# Reading a minibinder's interface with a SnoaL-like protein

The target is a SnoaL-like domain-containing protein from Alphaproteobacteria: MARKIRELVQRFYDIVNGAEGDFDEIFTKDFHLAIMKGFPFGGDHAGLDATKKFFQDFGAYFDFWAVDTDRFIEIDAENIIVTGKYRSTASATGKSFEMETIHLWTARDGMLTTYKHYCDTAIVSEALDYKVPQY

The starting design is a 75-residue minibinder: SFFGFFPKGPELKVYNLFRRTHEMVMDLPSEEDRKEARRMLRRAKEEAEATGDVEKAMEILERVEREIRRRFIDQ

Structure prediction before any mutation:
């Protein structure tokens, strides 16, 4: 039974927010992660392996990362927009911050296929004292 | 490392305890208390990371969580 897109993105947020799991459960092998260029390691990450590497590398710069979801706006069976807020603390500076975010997801055949996000990257840059790592 | 973005396996409980404690600190109503509690938690994070050991890290973080709660919440 193919999972619905709302269920898939909820599982992603649960894992990000501390539930045990692996993104293999919900991402296709050719998953595409689009991260804003002002973010640590920003840019396009093609494939599940690149996506997992991004999360690992990104995470090393923060004490924790939380996503508080607000609205789930289902456009159709393959497209959903999720609004919410990031909360985190930058490890090097000890600065805590929050920023609103919008996530665009696509899915096909019970798996997530693409992610793109939008947020105020100036907030995270300031929290990193403008030392934003890149590949 | 215990911290950052979703550690797996045994490290996950260290990360989740730290994260819950940080949320508790951010919810303290006094800015002065938040600053002090954050310093306490940051020192504990550094101590826990330096151990490289899940059980020792848990002990350190459980201790600081109890101390923050006792000092700023449970009065």
């Amino acid at each position: 039974m193919a999972r619905k897109i709302r269920e898939l993105v909820q599982r992603f947020y649960d894992i990000v927010n501390g539930a045990e799991g692996d993104f293999d459960e919900i991402f296709t092998k050719d998953f595409h992660l689009a991260i804003m260029k002002g973010f640590p390691f920003g840019g396009d990450h093609a494939g599940l392996d690149a996506t997992k590497k991004f999360f690992q590398d990104f995470g090393a710069y923060f004490d924790f990362w939380a996503v508080d979801t607000d609205r789930f706006i289902e456009i159709d069976a393959e497209n959903i927009i999720v609004t919410g807020k990031y909360r985190s603390t930058a490890s090097a500076t000890g600065k805590s911050f929050e920023m609103e975010t919008i996530h665009l997801w696509t899915a096909r055949d019970g798996m997530l296929t693409t992610y793109k996000h939008y947020c105020d990257t100036a907030i995270v840059s300031e929290a990193l004292d403008y030392k934003v790592p890149q590949y | 490392s215990f911290f950052g973005f979703f550690p797996k396996g045994p490290e996950l409980k260290v990360y989740n305890l730290f994260r819950r404690t940080h949320e508790m600190v951010m919810d303290l109503p006094s800015e002065e208390d938040r600053k002090e509690a954050r310093r306490m938690l940051r020192r504990a994070k550094e101590e826990a990371e330096a151990t490289g050991d899940v059980e020792k890290a848990m002990e350190i973080l459980e201790r600081v969580e109890r101390e923050i709660r006792r000092r700023f919440i449970d009065q």

The binder's N-terminal loop lays F5 and F6 against a hydrophobic target patch that includes V16 and F55. Helix 1 runs across the target's N17, G18 and F64 toward R87 and T89, while helix 2 reaches its D63 and S91.

All structures and binding outcomes here are computed, not measured. Each round makes one swap in the binder and compares it with the working design, the best so far.

## Helices 1 and 2

Problem: Is predicted binding lost with L12F, in helix 1?

Solution: Yes, it declines. L12 packs against the target's E20, whereas the variant has no reliable pose. The larger ring may fit poorly against this loop. L12 stays.

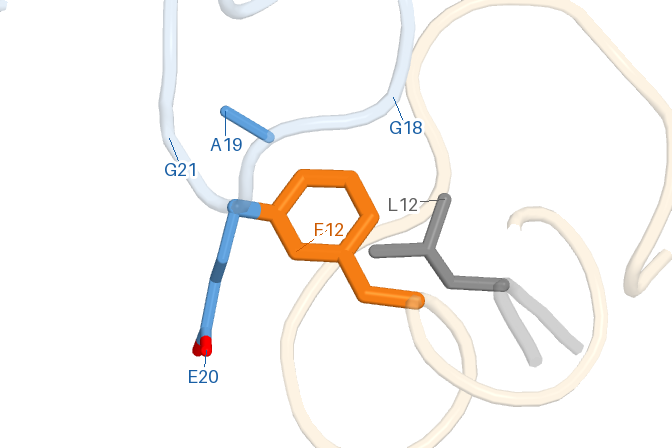
L12F near target residues G18 to G21, with the old side chain gray, the new one orange and the target's residues blue. Only one of the repeated predictions is pictured each time, with dashes for its possible hydrogen bonds; some don't hold up in repeat predictions, and the text doesn't count them.

Problem: Does R42M, in helix 2, give the target a stronger predicted partner?

Solution: Yes, a stronger one. Arginine hydrogen-bonds to the target's S91 backbone; methionine instead packs against its D63. The pose shifts: binder H22 gains D63, F5 trades F55 for F64, and Y15 loses F64 and W65. The benefit may come from this resettling as a whole. R42M joins the working design.

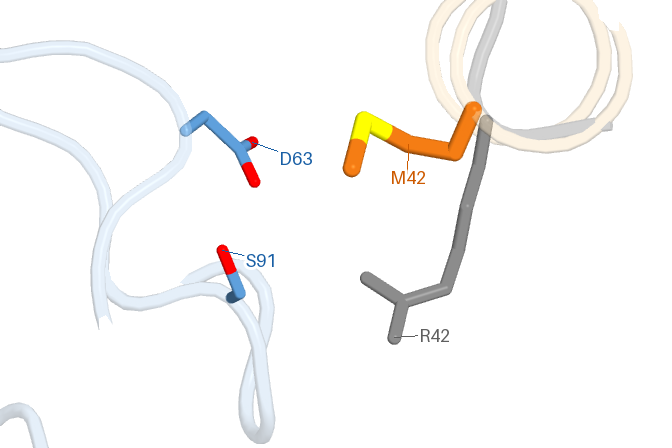
R42M with target D63 and S91, the old binder overlaid on the new pose.

## The N-terminal loop

Problem: Is the G9A variant a tighter or a looser predicted binder?

Solution: Much looser. G9's backbone hydrogen-bonds to the target's E20, and alanine leaves no dependable pose. The loop may need a backbone shape that glycine adopts more easily.

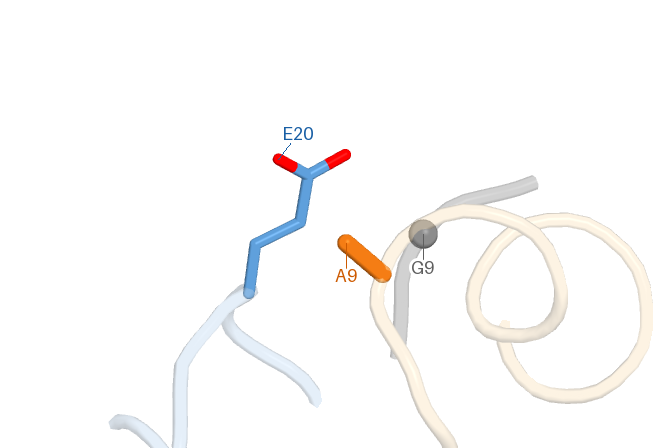
G9A beside target E20.

Problem: Does G4S cost predicted binding?

Solution: No, binding improves. G4 has no stable target contact in the working design, and serine only grazes the target's Q56, so contacts hardly explain the gain. G4S is carried forward.

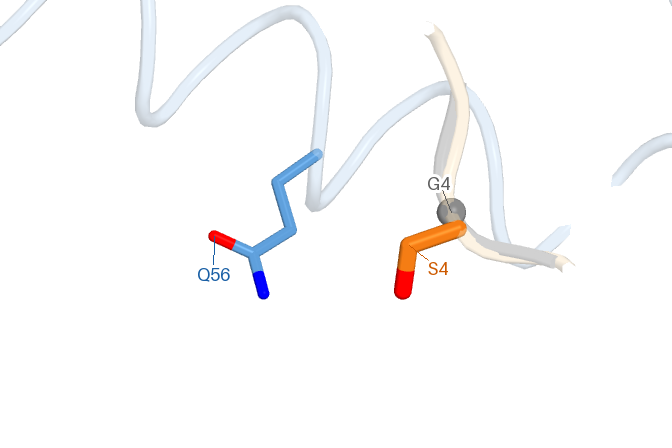
G4S beside target Q56.

## Polar contacts across the interface

Problem: Is the target expected to find a stronger partner with R19M, in helix 1?

Solution: No, a far weaker one. R19 hydrogen-bonds to the target's N17 and the backbones of V16 and W65, and packs on N17 and A66. Methionine only packs on F64, which apparently cannot replace those bonds.

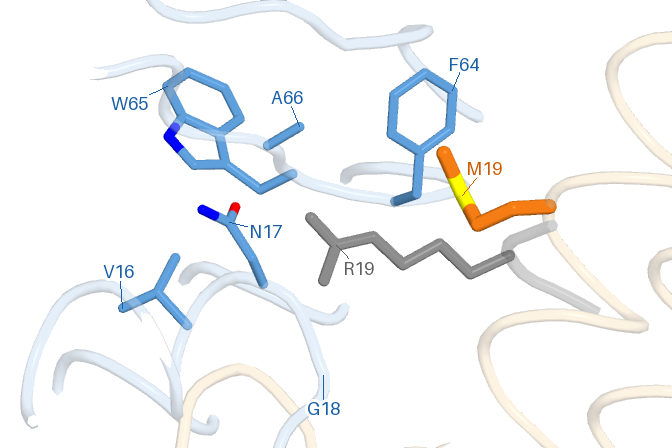
R19M among target V16, N17, F64, W65 and A66.

Problem: Does K8L, in the N-terminal loop, tighten or loosen modelled binding?

Solution: It loosens it greatly. K8 forms a salt bridge with the target's D22, while uncharged leucine merely brushes G21 and D22. Binder F5 and M26 also lose target F64, though F5 regains F55. The charge pair probably steadies the loop.

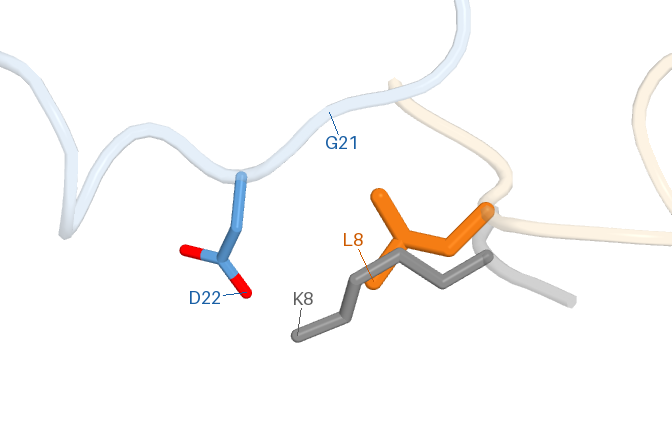
K8L beside target G21 and D22.

Problem: Is predicted binding lost with R38E, in helix 2?

Solution: Yes, it falls sharply, and no convincing pose remains. R38 forms a salt bridge with the target's D63, hydrogen-bonds to the S91 backbone and packs on T89 and G94. Glutamate can supply neither polar interaction and would likely repel D63.

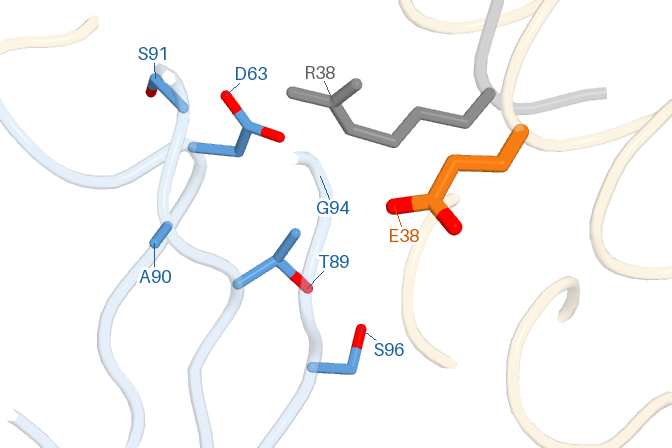
R38E among target D63, T89, S91 and G94.

## The loop's hydrophobic patch

Problem: Does F5T make a stronger predicted partner?

Solution: No, a much weaker one. F5 packs on the target's F58, G59, F64 and W65. Threonine contacts only F55, through packing and a hydrogen bond to its backbone. It is probably too small to cover this largely aromatic surface.

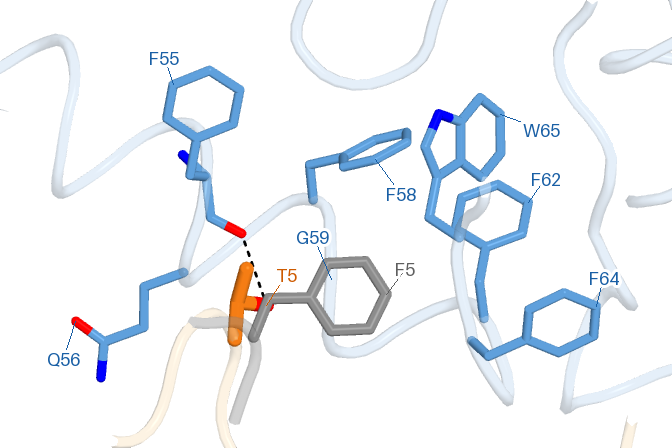
F5T among target F55, F58, G59, F64 and W65.

## The helices at the target's N17 and D63

Problem: Is the R19E variant modelled as tighter or looser?

Solution: Far looser, with no trustworthy pose. Arginine donates hydrogen bonds around the target's V16, N17 and W65; glutamate, an acceptor, is presumably mismatched with the backbone carbonyls there.

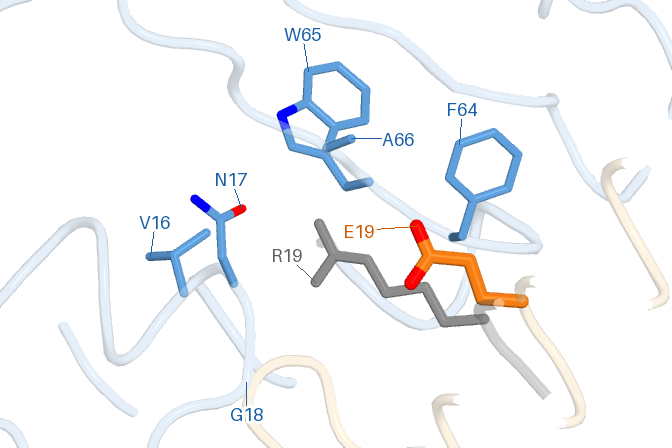
R19E near target V16, N17 and W65.

Problem: Does R19L cost predicted binding?

Solution: Yes, heavily. Like methionine, leucine exchanges arginine's hydrogen bonds for packing on the target's F64. The pose moves, and binder L12 loses E20 while F5 leaves G59 and F64 for V16. R19 may help hold the binder in register.

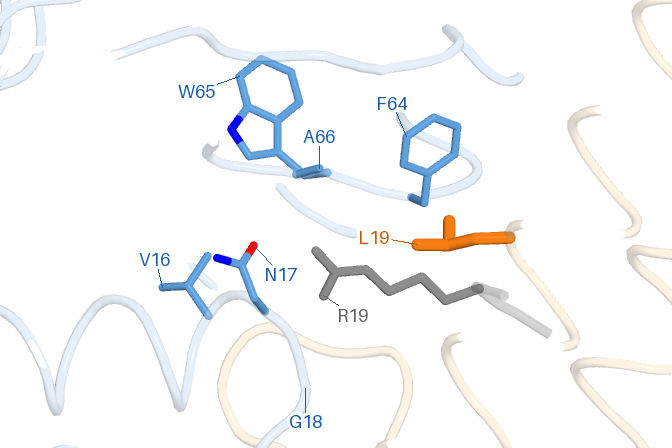
R19L near target V16, N17, F64 and W65.

Problem: Does M42Q offer the target a stronger predicted partner?

Solution: No, a far weaker one. Methionine packs against the target's D63, which the more polar glutamine scarcely reaches. Binder R19 also loses its hydrogen bonds to V16 and the N17 side chain and its A66 packing, gaining a bond to the N17 backbone. Position 42 thus seems to influence how helix 1 sits.

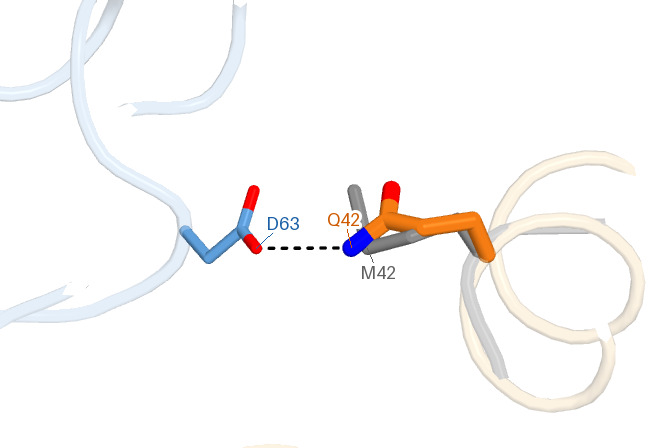
M42Q beside target D63.

Problem: Does R19Y tighten or loosen predicted binding?

Solution: It loosens it severely, leaving the pose uncertain. Tyrosine can donate a hydrogen bond, but its single hydroxyl on a rigid ring probably cannot reproduce arginine's network with the target's V16, N17 and W65.

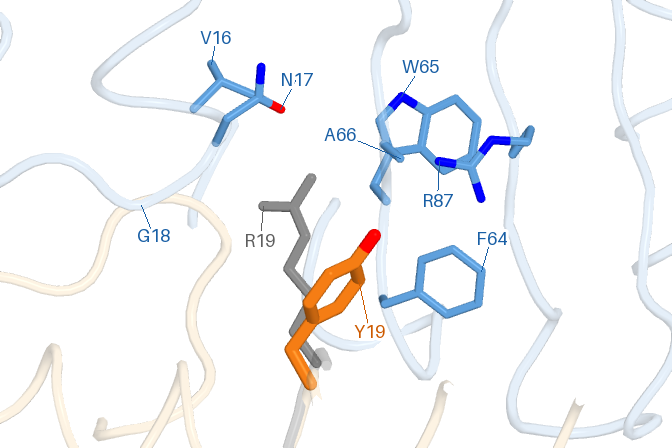
R19Y near target V16, N17, W65 and R87.

## The loop and helix 2

Problem: Is predicted binding lost with F6Y?

Solution: Yes, it declines. F6 packs on the target's V16, F23 and F55; tyrosine keeps only F23, and binder F5 swaps its F64 contact for F55. The added hydroxyl likely suits this nonpolar patch poorly.

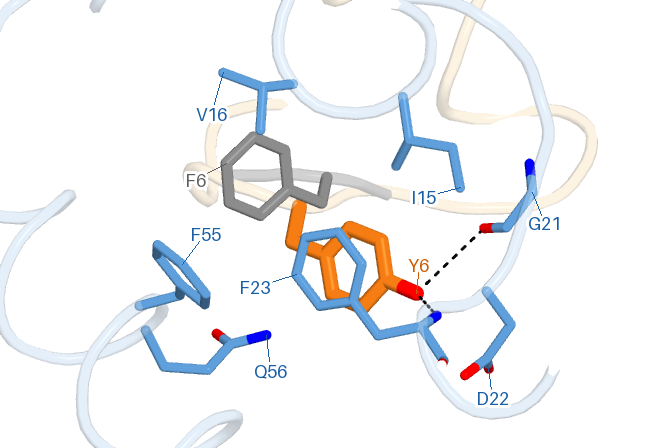
F6Y among target V16, F23 and F55.

Problem: Does R38K yield a stronger predicted partner?

Solution: No, a far weaker one, without a reliable pose. Lysine keeps the positive charge, so charge alone seems insufficient. Arginine's longer reach and forked tip probably let it engage the target's D63 and S91 together.

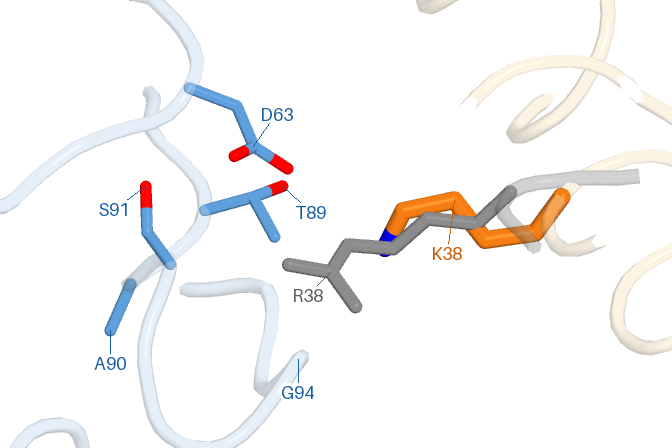
R38K near target D63, T89, S91 and G94.

## Helix 1 and the target's strands

Problem: Is the M26F variant a tighter or a looser predicted binder?

Solution: Much tighter. Methionine packs only on the target's F64. Phenylalanine keeps that contact and adds R87, S88, S96 and F97, its broad ring plausibly covering strand surface that methionine leaves exposed. Binder E23 gains F64, while R19 loses A66. M26F enters the working design.

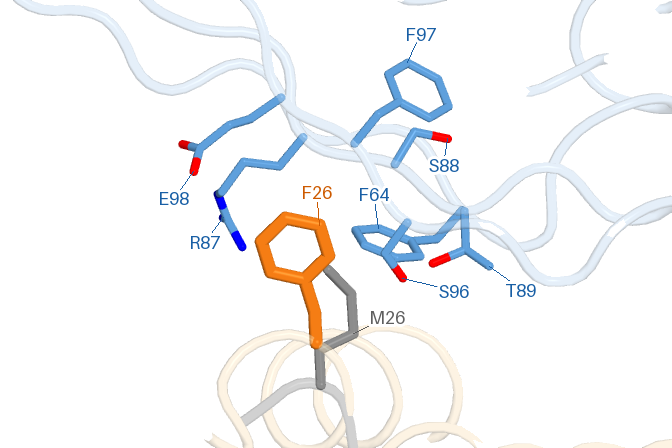
M26F among target F64, R87, S88, S96 and F97.

Problem: Does E23A cost predicted binding?

Solution: Yes, binding weakens. E23 packs on the target's F64 and forms a salt bridge with R87. Alanine, short and uncharged, keeps no lasting contact, which likely explains the decline. E23 stays.

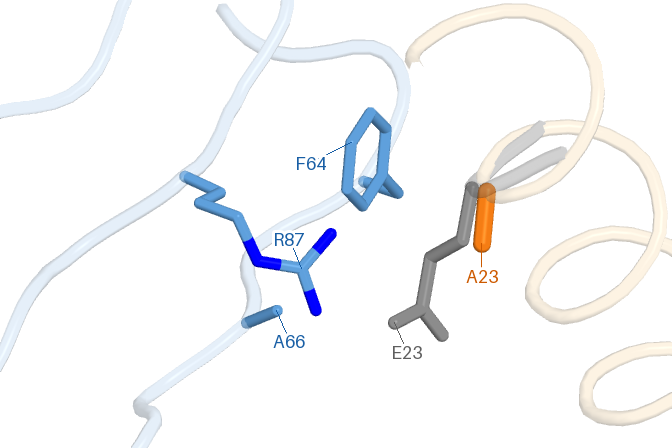
E23A near target F64, A66 and R87.

## What the target favors

The best design is G4S+M26F+R42M, with a confidently modelled interface and far better predicted binding than the start: SFFSFFPKGPELKVYNLFRRTHEMVFDLPSEEDRKEARRMLMRAKEEAEATGDVEKAMEILERVEREIRRRFIDQ

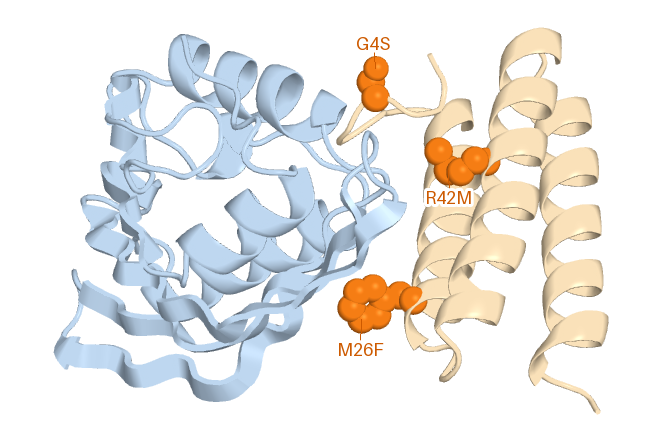
The final complex, with the target pale blue, the binder pale orange and the changed side chains as orange spheres.

The predictions favor phenylalanine at three binder positions: F5 against the target's G59, F64 and W65; F6 against its V16, F23 and F55; and F26 across its F64 and neighboring strands.

Around these rings they favor specific polar partners: K8 for the target's D22, E23 for its R87, arginine at 19 for the N17 region, and arginine at 38 for D63 and S91. They also prefer methionine at 42 against D63, glycine at 9 and leucine at 12 beside E20, and, for unclear reasons, serine at 4.

By these predictions, a binder should avoid extra bulk at 9 and 12, polar replacements at 5, 6 and 42, loss of the salt bridges at 8 and 23, and replacement of the arginines at 19 and 38, where even lysine at 38 falls far short.